Client: What is the starting design, and how does it sit? I have these sequences.

Target, a bacterial ferrous iron transporter FeoA-like domain-containing protein: MDSILLTPNVECIIESLKGNDQITQRLVQMGVLPGSRLHVVRVGPMGKTVEVIIDHSESIALRSTELKVLNCKVTALPLIAVKSTKKHYRIRNFLGGWGFIQKMQSRGLFISDIIRLKERDGYELISKDHRVVRIGRGEAEKIIVEPVNE

Starting binder, a 90-residue minibinder: DTVVFRARLRDPATGRELLRVRVTRPAPGEIVRQETQQIPIPGSPRVATVVAKLLRLSDDDYRLRVFIFAPGFPDLNGRTFNLRLRLRSQ

The predicted pose of the binder on its target:
């Protein structure tokens, strides 16, 4: 999983640790164990450090080199990080105030809706009603989706 | 009062008990508690380093995640366990 964990608001379940014994022991002692839920809060300058929340505890900082040893299953991500035009996603939530939520709803996008990315550029979405909804890059950073198993 | 869970970690392939761990219940208001223990390896003068992470799912229901670090013991080193523990009701 190369750069997916360098995107704020990505969530995953850690399936395994692929590092040597020293790196693995350090990660495990910080609470990063197989089965743990990881949520990316903030990415530091130049992507060298990442602030994460593990299992709903207080945040910790991991180095990008430490993140590379995590084998993760992504469970949620911002729409800007979606690269597949074939997979379906469910809208889990919007990041933003009431105004942003109302704007998305006025375009026909609601929490729990199933969507698919039409094209990688321009962030065009195909909704459950087969309508094409165009959104901007800044808006795509605020739409959190879950992969749908199909 | 301190509540302690005891867990027997068994090899799923053989059923043999590998190690026993004791884990302290998270305090009221805590969702997660992690402990690191040094546990003697059966049949050896050496110890395993065991990290035990206990997550509160509800008042009486917990998830225990274990990681074993035991260099030189391939049957133990890097093994993980994911157990559900419940407090006994009265």
């Amino acid at each position: 999983m190369d750069s997916i964990l360098l995107t704020p608001n990505v969530e995953c379940i850690i399936e395994s640790l692929k590092g040597n014994d020293q790196i693995t022991q350090r990660l495990v002692q910080m609470g990063v164990l197989p089965g743990s839920r990881l949520h990316v809060v903030r990415v530091g300058p130049m992507g060298k450090t990442v602030e994460v929340i593990i299992d709903h505890s207080e945040s910790i900082a991991l180095r990008s080199t430490e993140l590379k040893v995590l084998n993760c299953k992504v469970t949620a991500l911002p729409l800007i990080a979606v690269k597949s035009t074939k997979k379906h996603y469910r809208i889990r939530n919007f990041l933003g105030g009431w105004g942003f939520i109302q704007k998305m709803q006025s375009r026909g996008l609601f929490i729990s809706d199933i969507i698919r990315l039409k094209e990688r550029d321009g962030y065009e979405l195909i909704s459950k009603d087969h309508r094409v909804v165009r959104i901007g890059r800044g808006e795509a950073e605020k739409i959190i989706v879950e992969p749908v198993n199909e | 009062d301190t509540v302690v869970f005891r867990a027997r970690l068994r090899d799923p392939a053989t059923g043999r008990e590998l190690l026993r761990v004791r884990v302290t219940r998270p305090a009221p208001g805590e969702i997660v508690r992690q402990e690191t223990q040094q546990i003697p390896i059966p049949g050896s003068p050496r110890v395993a380093t065991v990290v035990a992470k206990l997550l509160r799912l509800s008042d009486d229901d917990y998830r225990l995640r274990v990681f074993i670090f035991a260099p030189g013991f391939p049957d133990l080193n890097g093994r993980t366990f994911n157990l559900r523990l419940r407090l006994r009701s009265q």

Consultant: All the structures and binding effects here are computed, not measured. The binder lays its strands against a target helix and nearby loops. Its Val51 and Phe67 cover target Val28, Phe69 meets Asp21 and Gln25, and Thr80 rests on Pro34. Binder Gln34 hydrogen-bonds to the target backbone, while Lys53 and Arg65 form salt bridges with target Asp55.

Client: Does L55Q/F69A make the association less stable?

Consultant: Yes, far less stable in the prediction, with no reliable pose. Binder Leu55 lies against target Asp55 in the parent, and Phe69 against the helix. Alanine may leave that helix too exposed, though both substitutions are suspects.

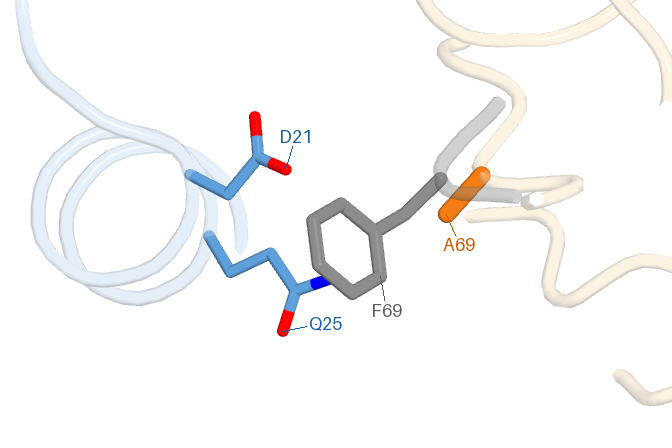
F69A near target Asp21 and Gln25, with the old side chain gray, the new one orange and target residues blue. In every panel, a dashed line is a polar contact in that particular model; the text goes by what most predictions agree on, which may be fewer bonds.

Client: What is the impact of L55E/F69L on binding strength?

Consultant: Predicted strength increases, and this becomes the parent. Binder Leu69 keeps target Gln25 but gives up Asp21, Glu55 has no lasting contact, and Gln34 loses its hydrogen bond to target Val28. These losses don't explain the gain.

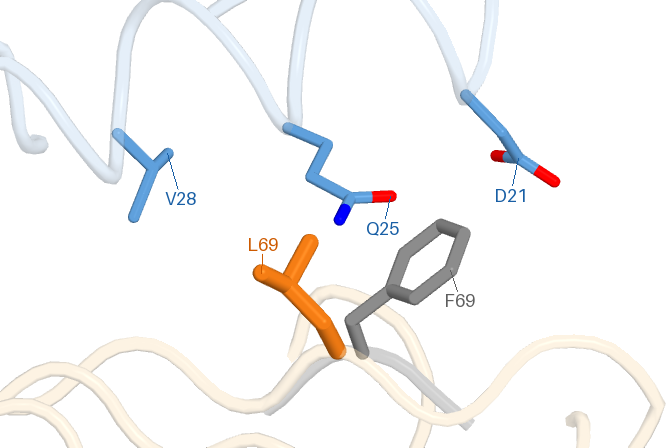
F69L beside target Asp21, Gln25 and Val28.

Client: Is K53F/L69F harmful or helpful?

Consultant: Very harmful, apparently: no dependable complex is predicted. Phe69 merely restores the starting residue, so suspicion falls on binder Phe53, which cannot reproduce lysine's salt bridge to target Asp55 or its hydrogen bond to the Gly31 backbone.

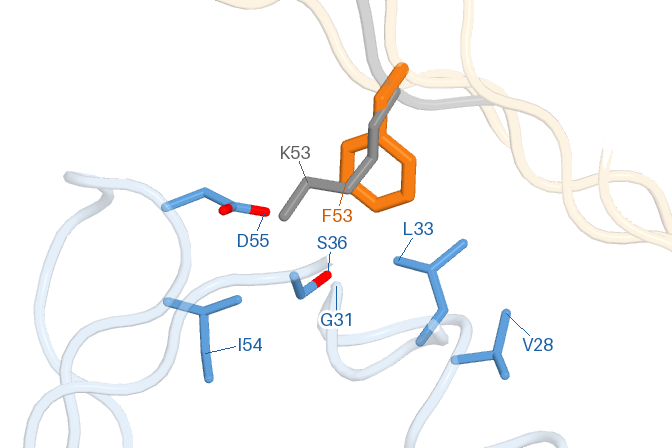
K53F near target Gly31, Leu33 and Asp55.

Client: Does Q34T/V51K/T80M destabilize the complex?

Consultant: Yes, greatly, in the prediction, and the pose is uncertain. Threonine may be too short for binder Gln34's bond to the target Gln29 backbone. The residues covering target Val28 and Pro34 change too, so the cause is unresolved.

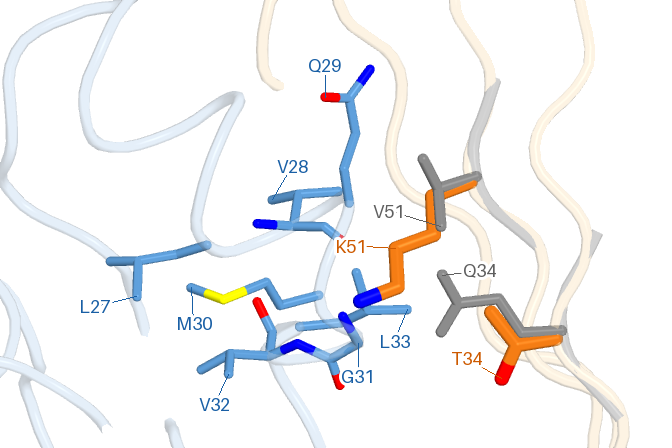
V51K/Q34T near target Val28 and Gln29, laid onto the parent's pose.

Client: How does V51L/K53Y/P71K affect binding strength?

Consultant: Predicted strength drops sharply, leaving no trustworthy pose. Binder Tyr53 removes a positive charge beside target Asp55, a plausible cause, although the Val28 contact and a loop grazing target Asp21 are also altered.

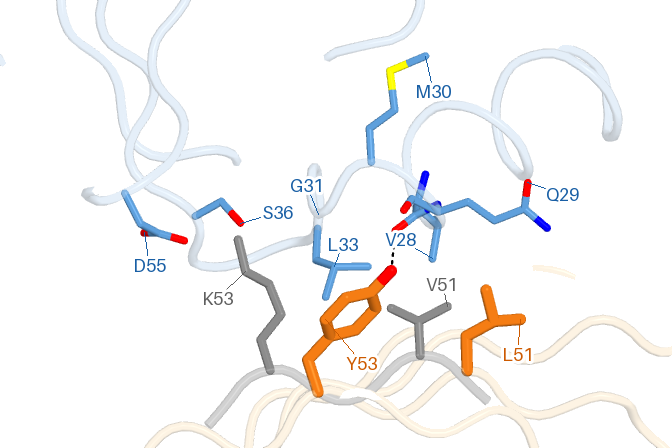
K53Y/V51L near target Val28, Gly31 and Asp55.

Client: Does V51I/K53R/F67Y hurt or help?

Consultant: It helps, by prediction, and becomes the parent. Binder Ile51 still covers target Val28. Arg53 loses lysine's backbone bond but pairs with both Asp55 and Glu58 on the target. Tyr67 adds target Leu17 and Leu33 to the ring's contacts with Thr24, Val28 and Pro34, and binder Gln34 regains its Val28 bond. Longer charged reach and broader nonpolar coverage may both contribute.

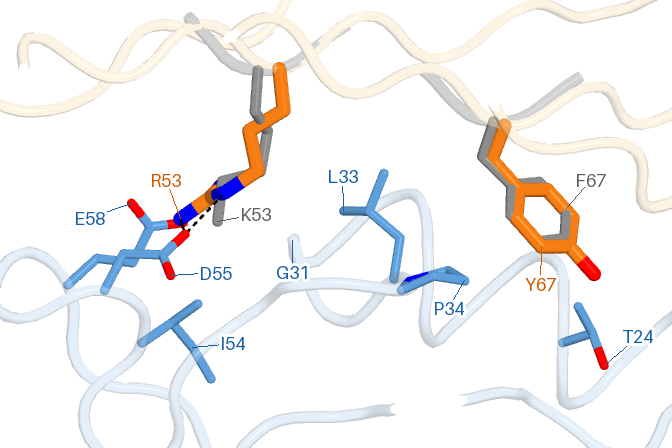
K53R/F67Y near target Thr24, Leu33, Pro34, Asp55 and Glu58.

Client: Is the association less stable with I31F/Q34E/L69I?

Consultant: Yes, it is predicted to be much less stable, without a credible pose. Binder Gln34 bonds to the backbone of target Val28 and Gln29, and glutamate lacks its amide hydrogens. That may matter more than the changes at peripheral binder Ile31 or at Leu69, beside target Gln25.

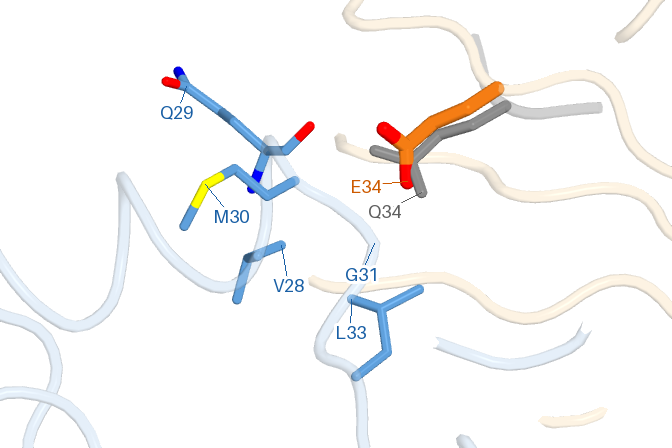
Q34E near target Val28 and Gln29.

Client: What does V32R/Y67F/L76I do to binding strength?

Consultant: Computed strength falls steeply. Binder Arg32 gains a bond to the target Asp55 backbone, but Phe67 gives up target Leu17 and Leu33, and Arg53 loses Gly31 and Glu58. Binder position 76 has no persistent contact either way. The new bond seems poor compensation.

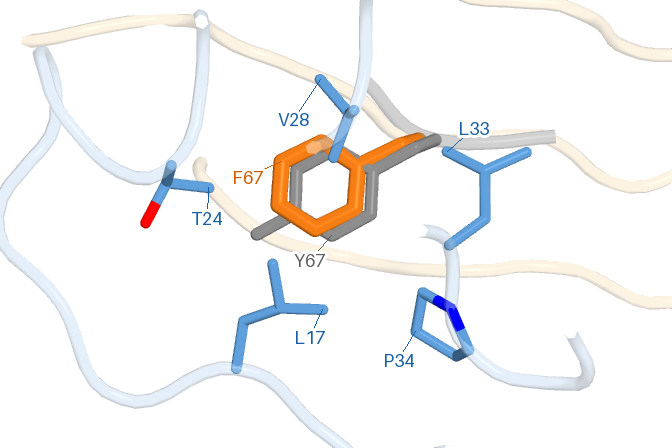
Y67F near target Leu17, Val28 and Leu33.

Client: Is R53Y/E55Q/V66A harmful or helpful?

Consultant: Strongly harmful in the prediction, with no settled pose. Binder Gln55 removes a negative charge near target Asp55, and Val66 only brushes target Leu33. The likelier problem is that Tyr53 cannot form arginine's salt bridges.

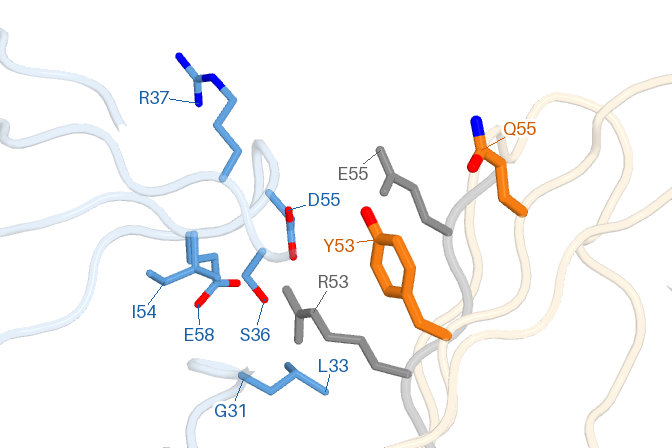
R53Y/E55Q near target Arg37, Asp55 and Glu58.

Client: Does I51Y/R65L/L69I make the complex less stable?

Consultant: Yes, predicted stability declines. Binder Tyr51 adds contact with target Gln29 and a hydrogen bond to Gln25, which Ile69 still touches. Binder Leu65 rests against target Leu33 and Gly35, but forfeits arginine's Asp55 salt bridge and its bonds to Ser36 and the Pro34 and Gly35 backbone. Binder Arg53 also loses Glu58. The polar losses probably dominate.

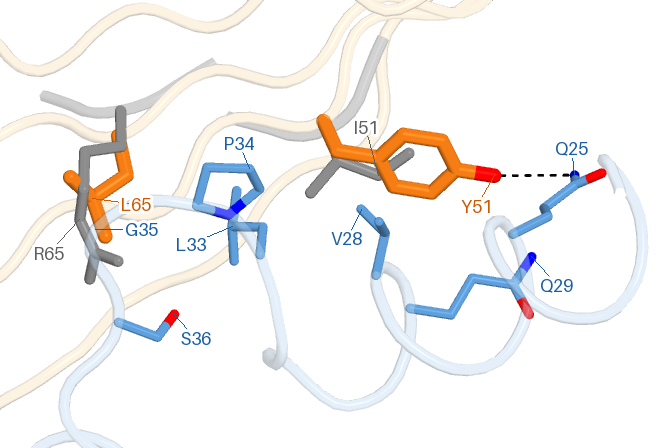
R65L/I51Y near target Gln25, Gln29, Gly35 and Ser36.

Client: What is the impact of V32L/Y67L/L69E?

Consultant: Predicted binding is far weaker, and no clear pose emerges. Binder Leu67 probably cannot span tyrosine's patch, while Glu69 introduces charge beside target Gln25. Binder Val32 is only a marginal contact in the parent.

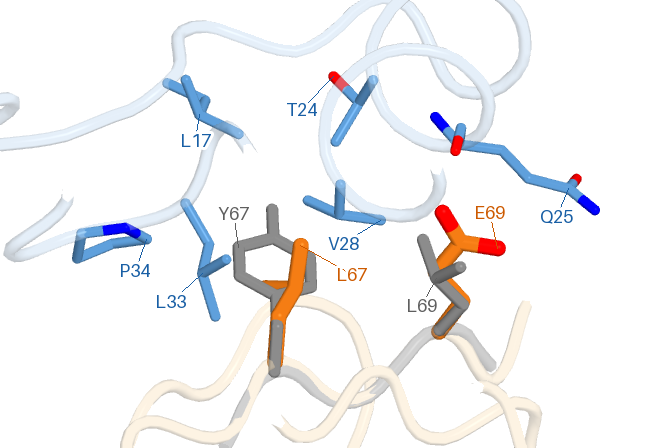
Y67L/L69E near target Gln25, Val28 and Leu33, laid onto the parent's pose.

Client: Does R65Y/Y67M hurt or help?

Consultant: It is predicted to hurt badly, leaving the binder without a reliable placement. It replaces both the arginine bonded to the target's Gly35 region and the ring covering target Val28 and Leu33. Either loss could be responsible.

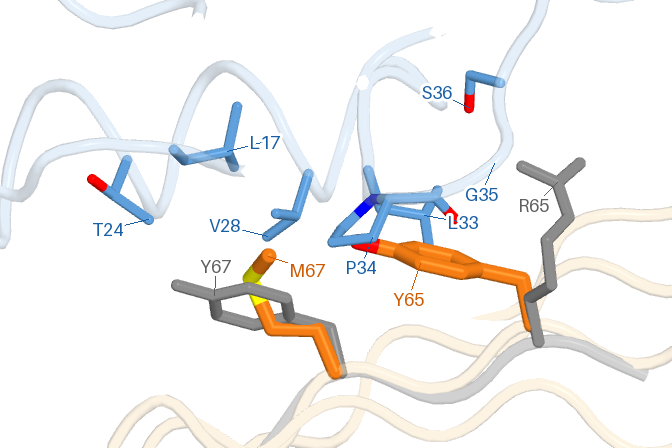
Y67M/R65Y near target Val28, Leu33 and Gly35, laid onto the parent's pose.

Client: Does V32R/I51V/Y67F reduce stability?

Consultant: Yes, by prediction, though less than V32R/Y67F/L76I does. Binder Val51 keeps target Val28, Arg32 again bonds to the Asp55 backbone, and Phe67 again misses Leu17 and Leu33. That suggests tyrosine matters, but Arg32 is present both times and could share the blame.

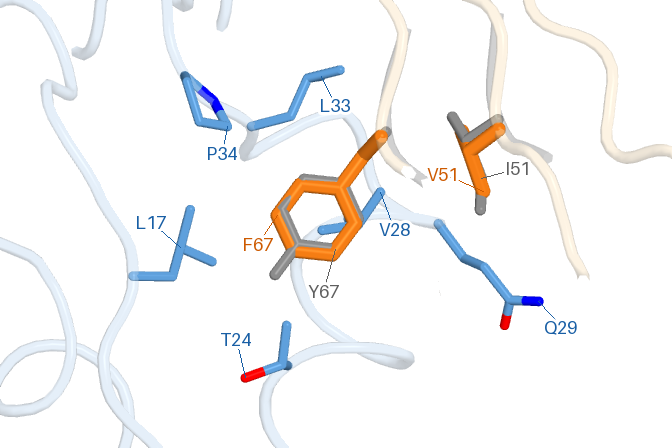
Y67F/I51V near target Leu17, Val28 and Leu33.

Client: How does binding strength respond to I31E/R53M/P71N?

Consultant: It is predicted to fall a long way, with the pose undetermined. Binder Met53 is long but cannot pair with target Asp55 or Glu58, and Glu31 may add repulsion near Asp55. Asn71 also replaces the proline touching target Asp21.

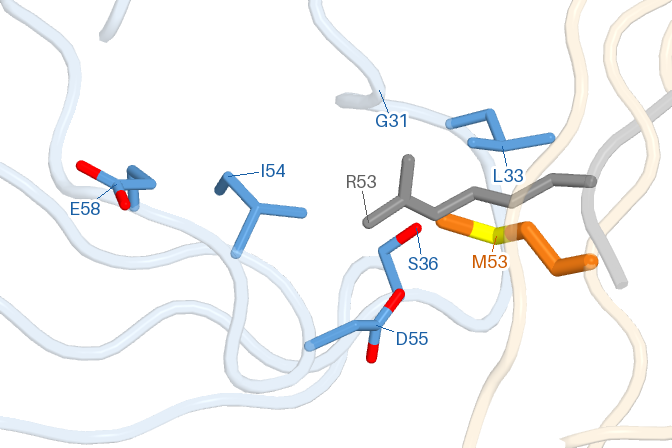
R53M near target Leu33, Asp55 and Glu58.

Client: Is Q34G/E55L/F81Y harmful or helpful?

Consultant: Apparently very harmful to predicted binding. Binder Gly34 loses glutamine's bonds to the target backbone, Arg53 loses Glu58, and Arg65 loses its bonds to Pro34 and Ser36. Binder Leu55 touches target Asp55 without a like charge, seemingly too small a benefit. Position 81 of the binder makes no regular contact.

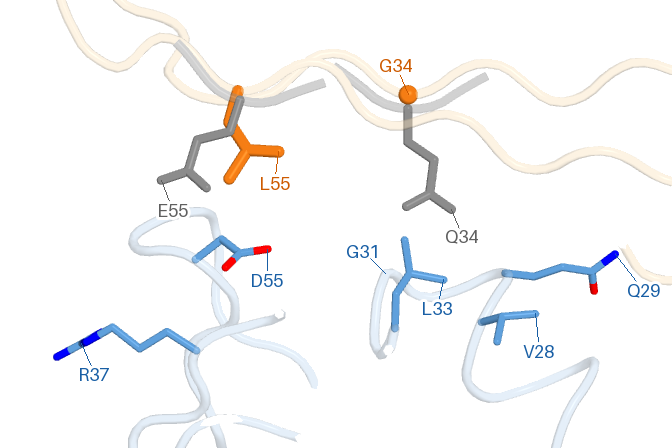
Q34G/E55L near target Val28, Gln29 and Asp55.

Client: Does I51L/R53H/N77T loosen the association?

Consultant: Yes, severely, in the prediction, and no convincing pose remains. Binder His53 is shorter than arginine and mostly neutral, likely a poor partner for the target's acids. Changes beside target Val28 and Asp21 may contribute.

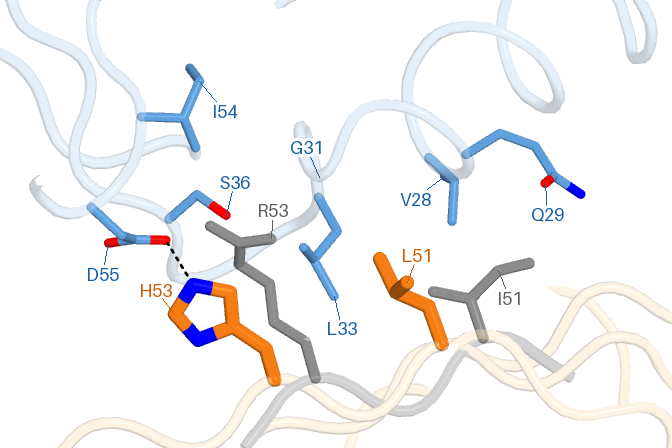
R53H/I51L near target Val28, Leu33 and Asp55.

Client: What effect does Q34L/V66L have on binding strength?

Consultant: Modelled strength decreases greatly, and the pose moves. Neither leucine keeps a target contact, and binder Arg53 loses Gly31 and both salt bridges, although Ile31 now meets target Asp55 and Ile51 meets Gln29. Binder Gln34's backbone bonds may hold the alignment.

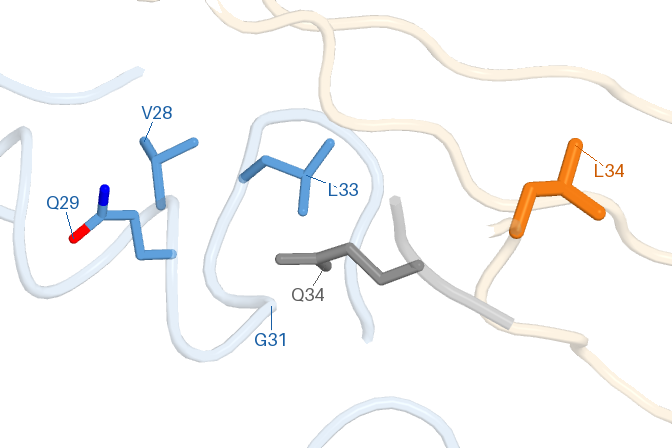
Q34L near target Val28 and Gln29.

Client: Does I51E/V66A/T80N hurt or help?

Consultant: It helps, according to the prediction, and is carried forward. Binder Glu51 keeps target Val28 and adds Gln29, perhaps because its longer, polar side chain suits that neighbor. Ala66 still skims target Leu33, and Asn80 stays on Pro34. No substitution can take sole credit.

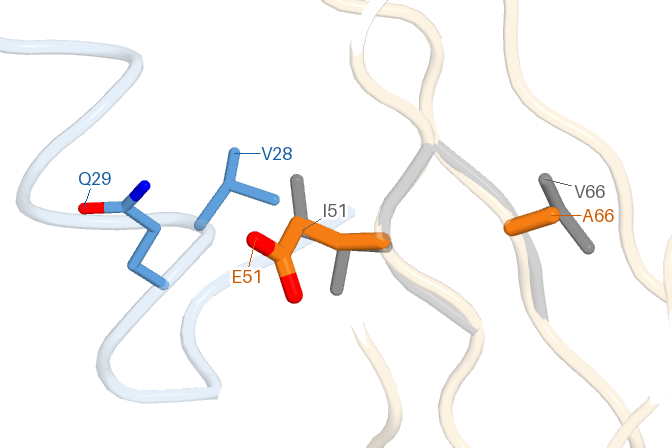
I51E/V66A beside target Val28 and Gln29.

Client: Which design is best overall?

Consultant: That last variant, which carries V51E/K53R/L55E/V66A/F67Y/F69L/T80N. It is predicted to bind far better than the start, with a confidently modelled interface.

Final binder: DTVVFRARLRDPATGRELLRVRVTRPAPGEIVRQETQQIPIPGSPRVATVEARLERLSDDDYRLRAYILAPGFPDLNGRNFNLRLRLRSQ

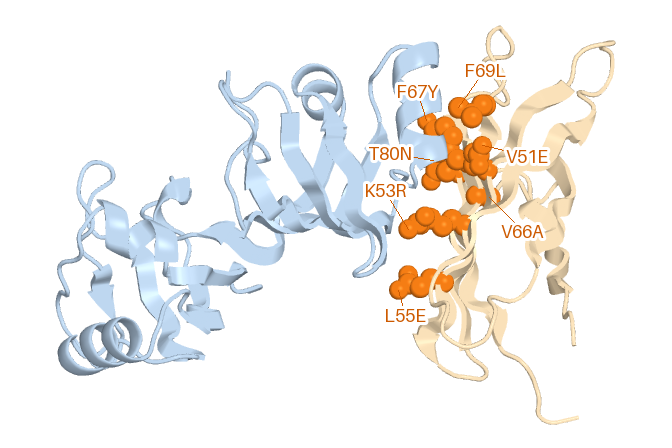
The final complex, with the target pale blue, the binder pale orange and side chains differing from the start as orange spheres.

Client: What does this target want from a binder?

Consultant: The predictions favor arginines at binder positions 53 and 65, the first pairing with target Asp55 and Glu58, the second with Asp55 while bonding along Pro34 to Ser36. They favor tyrosine at 67, spread across target Leu17, Thr24, Val28, Leu33 and Pro34, and glutamine at 34, bonded to the helix backbone.

Around that core, binder Glu51 covers target Val28 and Gln29, Leu69 meets Gln25, Asn80 meets Pro34, and Pro71 and Asn77 engage Asp21. Binder Glu55 pairs with target Arg37 despite lying near Asp55.

The predictions argue against neutral residues at binder positions 53 or 65, smaller side chains at 67, and replacing Gln34. Every variant changes several positions, so these preferences remain inferences.